The target is a resolvase HTH domain-containing protein from Flavobacteriaceae.

Target sequence: MYRYHPEIEGLKVNENGTEVIYLGEPLTIKELDRKTRPSDLKYVYLKGNIQSVAKLVCECWHGMPDNPRWCATRKVKANGFHFENLYWAPRGTNPEMGTQKVKRSKLSKLSSQDVKDIQERLTAGHTFKAIANDYGTSDMTISRIKKRLQRD

Starting minibinder sequence: GPREDFEARLFEFVDRNFGFNFLKRYMIYQQPGTDRFMALFVVLNENGEDDHYMLMFGPDDDQ

Predicted structure:
């Protein structure tokens, strides 16, 4: 059984998110292939953008969330993406372990011009270090020097 | 492999910091001759607008 999306014309999803149909054509459901950490993030590309399968099941079977920042949340993580196992909840909600504090990003936003400049530099073969130095790197690239510091 | 490992770390980072519901698109770049990667990604903010970010992980920053 399928339900149509309330806002995306021609999009429908079955009860458990195993089939996502757009304008009569099935979309490929992607997931990350990892051995050491189970991935339960499933997604499709729709008109060039990513759409979470869990979100689409929630939107089709429960309707749009009252708060646009709510996330499709599983009642029991192991039971997958059937619509009866999904509901809208604030980010960080974990019904099995209790609601957790929402983490905040430390990244600085890029302007549209910054993105264009970075892409041009990548095409030109500039190093990641040079680009990162100019645009304020993510905190995930910071190196620590453990040996004695030397000064001239 | 190393690209798939980076992609998994990117998705986990996005899910923790923004929520996977809000990821719109991303591109992954590899520095030639290395296992170093960079992502440019786009998330939907609370005003329905696109926010752009750059994220890197390096071998010397994984510790």
């Amino acid at each position: 059984m399928y339900r149509y999306h309330p806002e995306i014309e021609g999009l429908k999803v079955n009860e458990n998110g195993t089939e996502v149909i757009y304008l009569g054509e099935p979309l490929t459901i992607k997931e990350l292939d990892r051995k050491t950490r189970p991935s339960d993030l499933k997604y499709v590309y729709l008109k060039g953008n990513i759409q979470s399968v869990a979100k689409l099941v929630c939107e089709c079977w429960h309707g749009m969330p009252d708060n646009p920042r709510w996330c499709a949340t599983r009642k029991v993580k192991a039971n997958g993406f059937h619509f009866e196992n999904l509901y809208w909840a604030p980010r960080g909600t974990n019904p099995e372990m209790g609601t957790q504090k929402v983490k905040r990003s430390k990244l600085s936003k890029l302007s549209s011009q910054d993105v264009k400049d970075i892409q041009e530099r990548l095409t030109a073969g500039h190093t990641f270090k040079a680009i990162a130095n100019d645009y304020g790197t993510s905190d995930m690239t910071i190196s620590r020097i453990k040996k004695r510091l030397q000064r001239d | 492999g190393p690209r798939e490992d980076f992609e998994a770390r990117l998705f986990e980072f996005v899910d923790r910091n923004f929520g996977f519901n809000f990821l719109k698109r991303y591109m992954i770049y590899q520095q030639p001759g290395t296992d170093r990667f960079m992502a440019l990604f786009v998330v939907l903010n609370e005003n329905g607008e696109d926010d752009h970010y750059m994220l890197m992980f390096g071998p010397d920053d994984d510790q």

All structures and binding outcomes described here are computational estimates, and none has been measured.

The first step edits the binder at three sites, Phe11→Glu, Phe20→Tyr and Tyr53→Thr, and in a word the predicted binding is worse, by a wide margin. No reliable complex emerges. In the starting design, helical Phe11 and loop residue Phe20 share the target's Leu41 and Tyr43, while Tyr53, on the third strand, lies along target residues 107 to 109. A charge beside a hydrophobic patch could be costly, but any of the edits may be responsible. The starting sequence remains the working design.

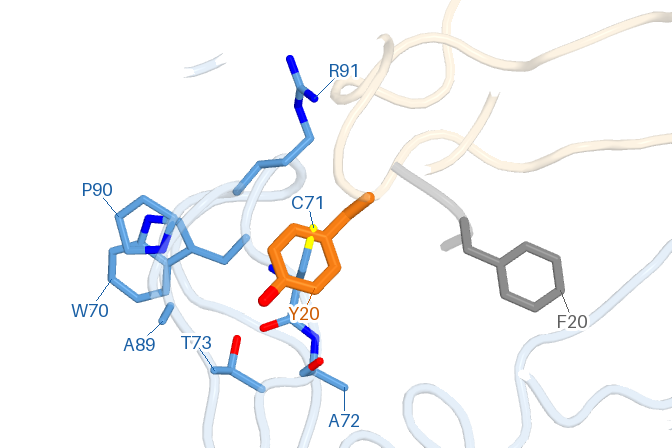
Phe20→Tyr, laid onto the earlier design's pose near target Trp70, Cys71 and Arg91, with the old side chain gray, the new one orange and target residues blue. Each close-up shows one of several predicted models, with close polar atoms joined by dashes; a bond that most other predictions lack is treated as absent in the text.

Asn17→Tyr, Gly19→Met and Leu44→Gln together appear inconsequential for predicted binding. The binder settles differently: helical Tyr17 trades the target's Ser105 for Val102 and Ile142, and Met19 gives the following loop a side chain that reaches target Cys71 and Arg91. On the second strand, position 44 loses its backbone hydrogen bond to target Arg69. Gains and losses may cancel, and the edits are not kept.

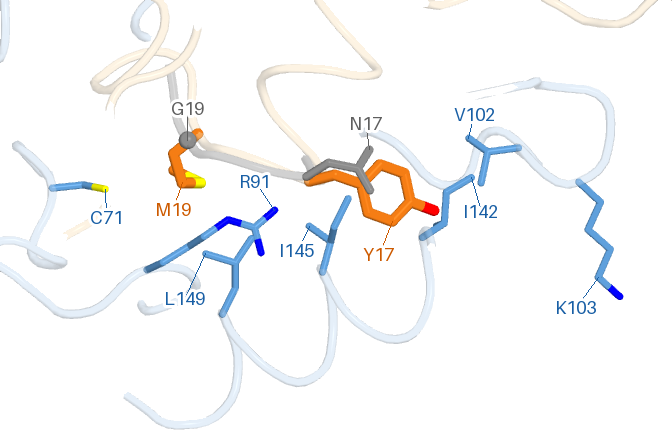
Asn17→Tyr and Gly19→Met, with target Cys71, Arg91, Val102 and Ile142.

Predicted binding with Ala8→Asp and Gln31→Trp worsens sharply, leaving no dependable placement of the binder. Ala8, in the helix, had touched the target's Arg34, and loop residue Gln31 had rested against target Phe128 while hydrogen bonding to its backbone. A bulky indole may be unable to reproduce that polar contact, although the aspartate could also be at fault.

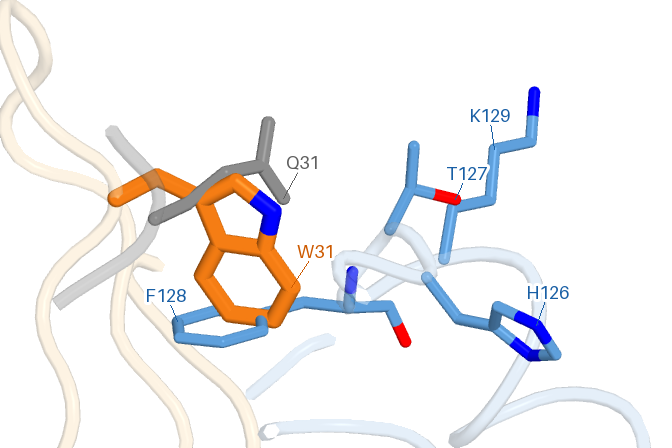
Gln31→Trp, laid onto the earlier design's pose beside target Thr127, Phe128 and Lys129.

The one-word prediction for Phe22→Gln with Gln30→Lys is worse, and greatly so. Again the complex cannot be modelled with confidence. The binder's Phe22 had lain against target Arg69, whereas Gln30, on the first strand, only grazed target Phe128. Losing the aromatic surface is the likelier cause, though the pair is not separated.

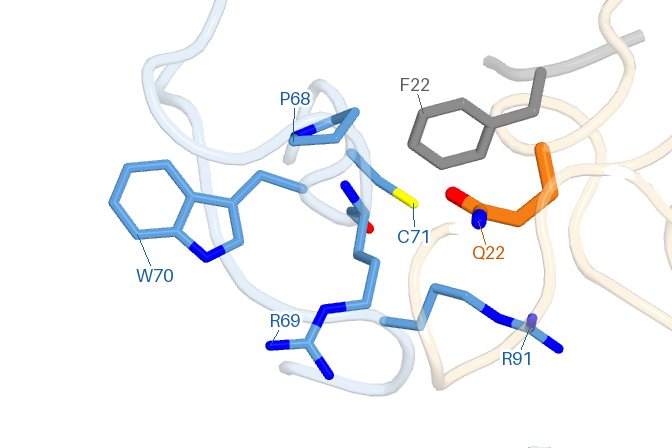
Phe22→Gln, with target Pro68, Arg69, Trp70 and Cys71.

Tyr26→Thr with Phe37→Tyr appears strongly detrimental to predicted binding, and yields no trustworthy pose. On the binder's first strand, Tyr26 had covered target Ile50, which a short threonine would struggle to do. Phe37, on the second strand, had little contact with the target, so any harm from its new hydroxyl might come through the binder's own fold.

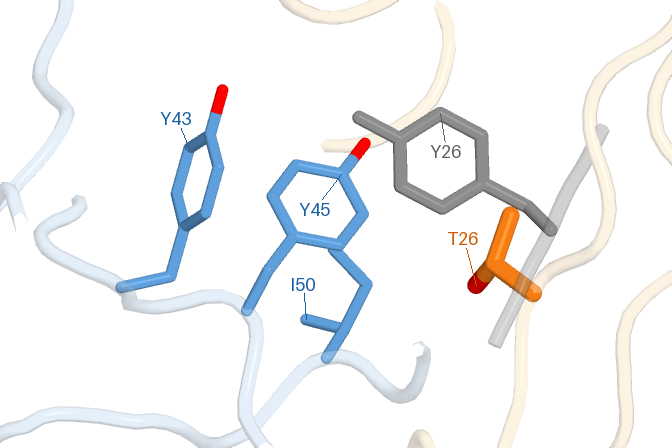
Tyr26→Thr, with target Tyr43, Tyr45 and Ile50.

Modelled binding with Phe11→Ile and Met56→Ser holds. Ile11 keeps the target's Leu32 and Tyr43 but releases Leu41, while the binder's Phe20 picks up target Ile50. Ser56, on the third strand, gives up target Ala132 and scarcely reaches Phe128. Position 11 thus seems to accept a smaller hydrophobic residue, and the methionine looks dispensable here. The working design is unchanged.

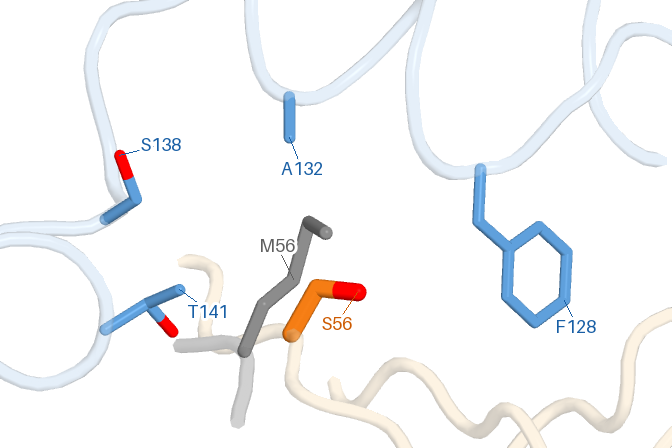
Met56→Ser, with target Phe128, Ala132, Ser138 and Thr141.

Summed up in a word, Tyr29→Arg with His52→Leu is predicted to be worse. Arg29, on the first strand, still meets target Leu122. Leu52, on the third, preserves the backbone pairing with target Leu110 and the contact with Val115, and adds packing against Leu110. Elsewhere the binder's Arg16 leaves target Lys103 and its Met38 exchanges target Ile131 for Ile118. The contacts do not clearly explain the decline, though a charged group may suit Leu122 less well than a ring.

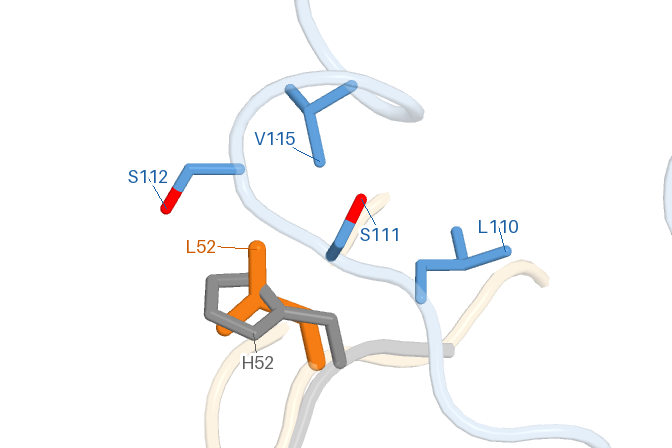
His52→Leu, with target Leu110, Ser111, Ser112 and Val115.

Asn21→Asp with His52→Ser appears beneficial to predicted binding. As the binder repositions, loop residue Asp21 stays against target Lys55 and forms new hydrogen bonds to the target's Ser52 and the backbone of Ala72. A carboxylate is a good acceptor and should be comfortable near a lysine. The binder's own Ser52 loses the pairing with target Leu110 and only brushes Val115, which suggests, without proving, that the aspartate supplies the gain. Both edits enter the working design.

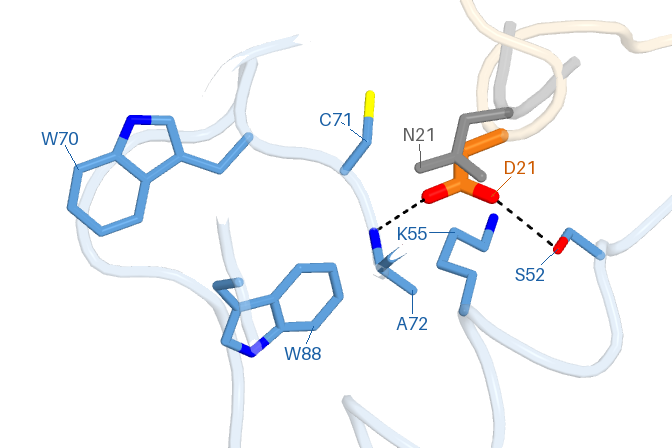
Asn21→Asp, with target Ser52, Lys55, Cys71 and Ala72.

With Arg16→Asn and Phe22→Trp, expected binding worsens. Asn16, in the helix, retains the backbone hydrogen bond to target Arg91, and Trp22 meets target Arg69 and Cys71 just as the phenylalanine now does. The larger ring may fit less comfortably, but the preserved contacts offer no clear explanation.

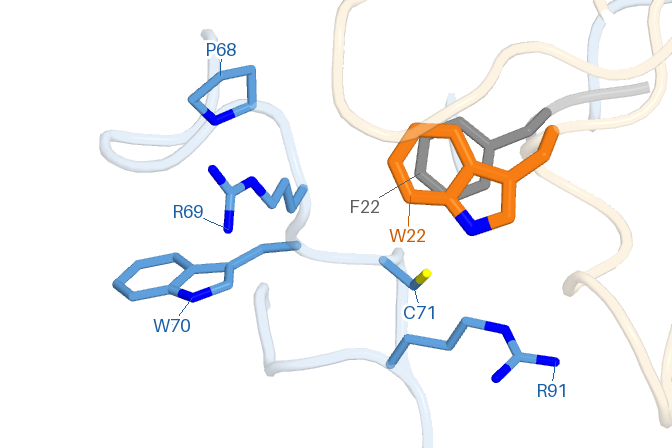
Phe22→Trp, with target Pro68, Arg69, Cys71 and Arg91.

For Leu44→Gln with Glu46→Asp, the predicted verdict is neutral. Gln44 again forfeits the backbone hydrogen bond to target Arg69, while Asp46, in the adjoining loop, stays against that arginine and adds a salt bridge. One polar interaction may simply replace another, and neither edit is carried forward.

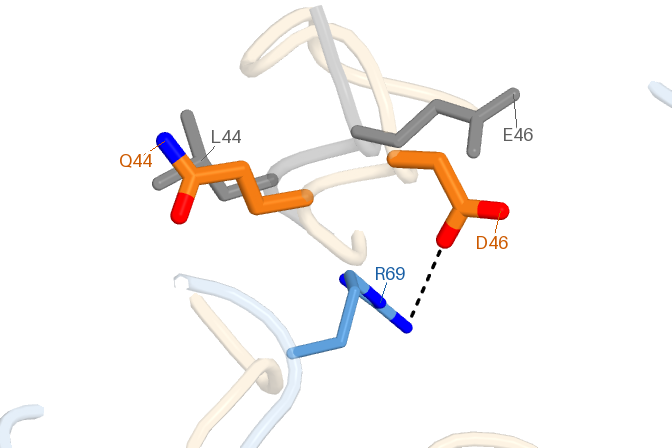
Glu46→Asp and Leu44→Gln, with target Arg69.

Arg25→Ile, Arg36→Lys and Tyr53→Leu appear highly detrimental in the prediction, which finds no convincing arrangement of the chains. On the binder's first strand, Arg25 had hydrogen bonded to target Asn49, something an isoleucine side chain cannot do. Loop residue Arg36 had leaned on target Phe128, while Tyr53 only skims target Ser108 in the working design. This is the second collapse involving Tyr53, but each time other edits accompany it.

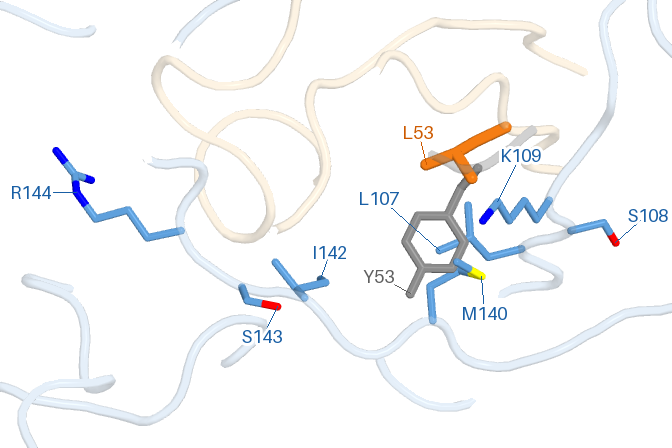
Tyr53→Leu, with target Leu107, Ser108, Lys109 and Met140.

Computed binding with Glu4→Asp and Asp21→Val deteriorates severely, and the binder no longer docks reliably. Helical Glu4 hardly reached target Asp33, and its edit is conservative. Valine at position 21, however, removes the carboxylate that suited the target's Ser52, Lys55 and Ala72 backbone. The result is consistent with this site needing a polar partner.

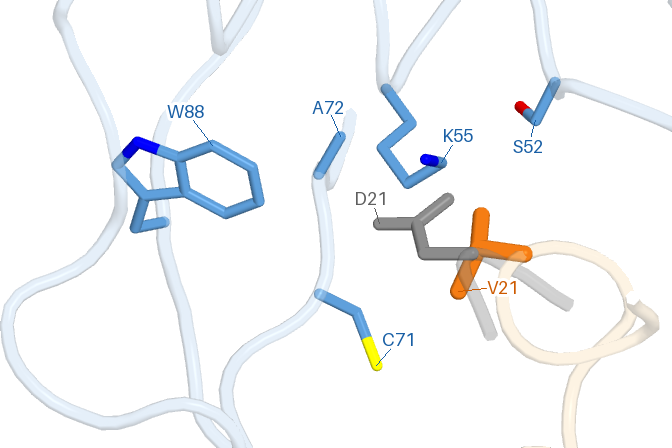
Asp21→Val, with target Ser52, Lys55, Cys71 and Ala72.

In a word, Arg16→Glu, Asp51→Gln and Leu55→Ile are predicted to be better. Glu16 keeps the backbone hydrogen bond to target Arg91 and forms a salt bridge with Lys103, which faced a like charge in the starting design. On the third strand, Asp51 had no lasting contact in the working design, whereas Gln51 lies against target Lys109 and hydrogen bonds to the Leu110 backbone. Ile55 moves from target Met140 to Leu107, and the binder's Met56 gains a backbone pairing with Met140. Charge matching and a better seated strand may both contribute, and all three edits join the working design.

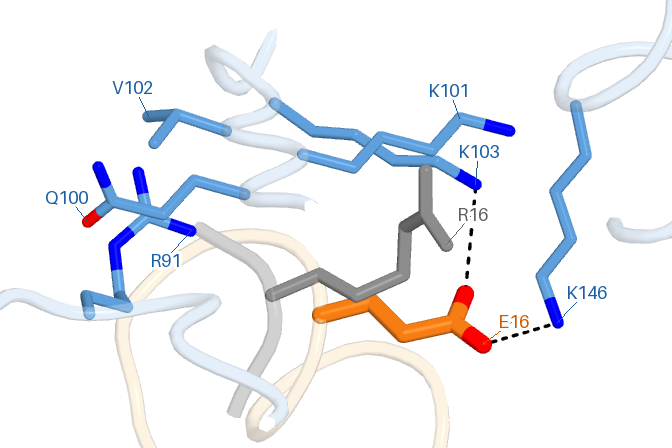
Arg16→Glu, with target Arg91, Lys101, Val102 and Lys103.

Phe20→Trp with Lys24→Met appears detrimental to modelled binding. Trp20 keeps the target's Leu41, Tyr43 and Ser52, and Met24, on the first strand, maintains the backbone pairing with target Ile50 while adding contact with Asn49. The binder's distant Met56 loses its pairing with target Met140. The indole may be too large for the site, although the local contacts show no defect.

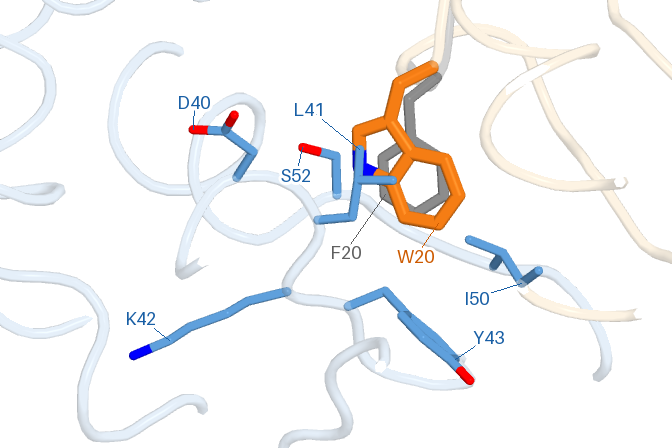
Phe20→Trp, with target Leu41, Tyr43, Ile50 and Ser52.

Predicted binding with Phe22→Met and Leu44→Val falls steeply. Met22 still reaches target Arg69 but loses Cys71, Val44 drops the backbone hydrogen bond to Arg69, and the binder's Met56 again parts from target Met140. Because the Arg69 bond was lost without net penalty in both steps containing Gln44, suspicion falls more on the missing ring at position 22, though valine may carry its own cost.

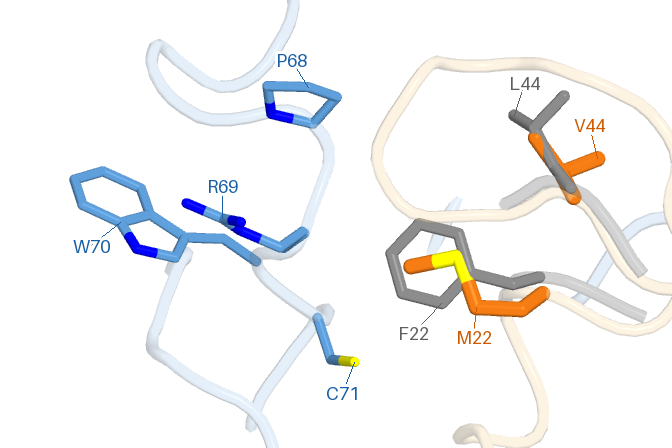
Phe22→Met and Leu44→Val, with target Pro68, Arg69, Trp70 and Cys71.

The prediction for Leu23→Phe with Gln31→Glu comes down to one word, better. Both loop residues keep their partners: Phe23 sits against target Ile50, and Glu31 retains the contact and backbone hydrogen bond with target Phe128. The binder's Met56 regains target Ala132 while losing the Met140 pairing, so that pairing is evidently not essential. A broader ring and a stronger acceptor might each help, but the contacts do not settle the matter. The working design takes both edits.

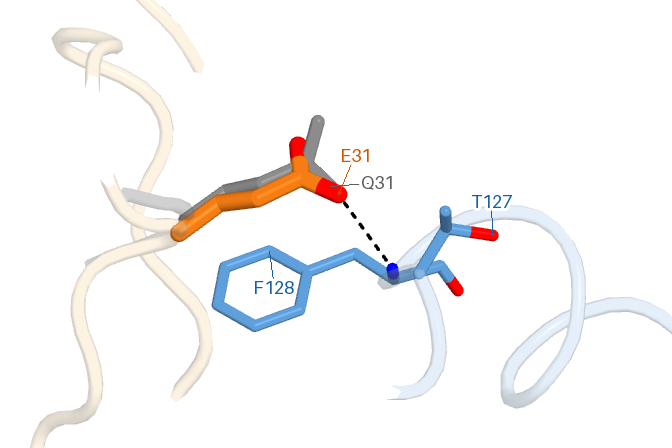
Gln31→Glu, with target Thr127 and Phe128.

Asp5→Met with Phe20→Leu appears unfavorable for predicted binding. Helical position 5 makes no sustained contact with the target before or after. Leu20 keeps the target's Leu41 and Ser52 but no longer reaches Tyr43, so the loss of contact between the aromatic rings is the more plausible cause.

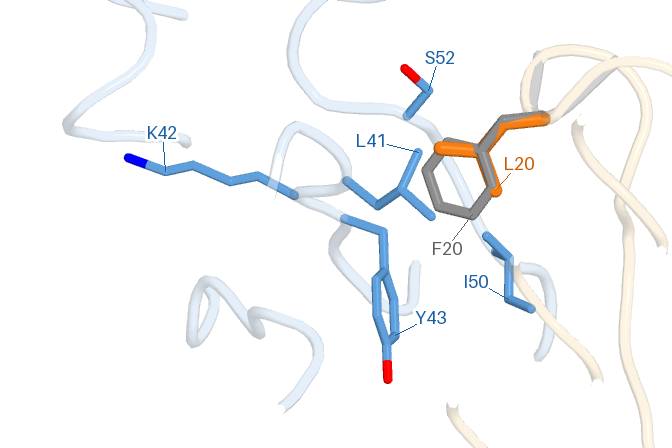
Phe20→Leu, with target Leu41, Tyr43, Ile50 and Ser52.

Expected binding with Phe20→Val and Gln51→Met worsens greatly. Val20 retains only target Leu41, and Met51 stays against target Lys109 but loses the hydrogen bond to the Leu110 backbone. The binder's Leu44 and Asn45 also lose their backbone bonds to target Arg69. The decline is larger than with Leu20, as progressive underfilling of the site would suggest, although the edit at position 51 may share the blame.

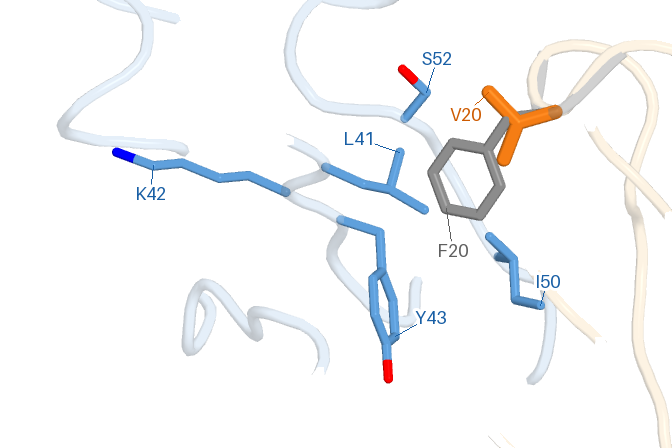
Phe20→Val, with target Leu41, Tyr43, Ile50 and Ser52.

The best design overall is the working design that carries Arg16→Glu, Asn21→Asp, Leu23→Phe, Gln31→Glu, Asp51→Gln, His52→Ser and Leu55→Ile. Its interface is modelled with confidence, and its predicted binding is far better than that of the starting design.

Final sequence: GPREDFEARLFEFVDENFGFDFFKRYMIYQEPGTDRFMALFVVLNENGEDQSYMIMFGPDDDQ

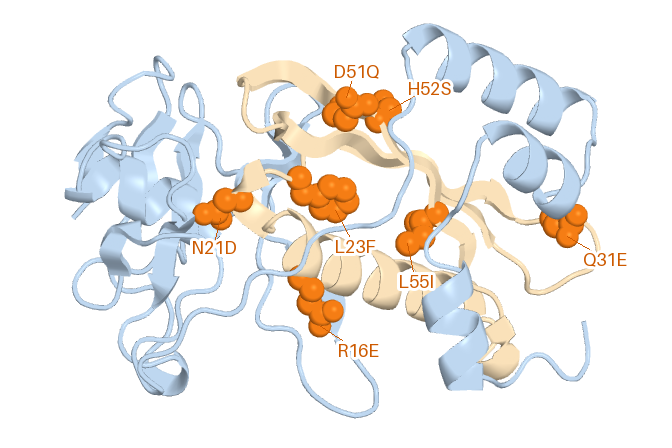
The whole final complex, with the target pale blue, the binder pale orange and side chains that differ from the start as orange spheres.

Against this target, the predictions favor a binder whose loop at positions 20 to 23 combines aromatic packing with a polar anchor. Phenylalanine suits position 20, against the target's Leu41, Tyr43 and Ser52, and position 22, against its Arg69 and Cys71. Every variant that replaces either ring, with something larger or smaller, fares worse, although always alongside other edits. Between them, position 21 favors a small acceptor such as aspartate, and the binder's Phe23 and Tyr26 cover target Ile50.

Elsewhere on the binder, the predictions favor an acid at position 16 facing target Lys103, and hydrogen bonding side chains at positions 25, 31 and 51 for target Asn49 and the backbones of Phe128 and Leu110. Position 11 accepts phenylalanine or isoleucine. The binder's Tyr29, Met38, Leu40 and Met54 cover the hydrophobic surface formed by target Ile118, Leu122, Phe128 and Ile131, while Tyr53 and Ile55 meet target Leu107. The changes to avoid, on this computed evidence, are shrinking the interface rings at positions 20, 22, 26 and 53, placing charge against hydrophobic patches, and replacing polar anchors with nonpolar side chains.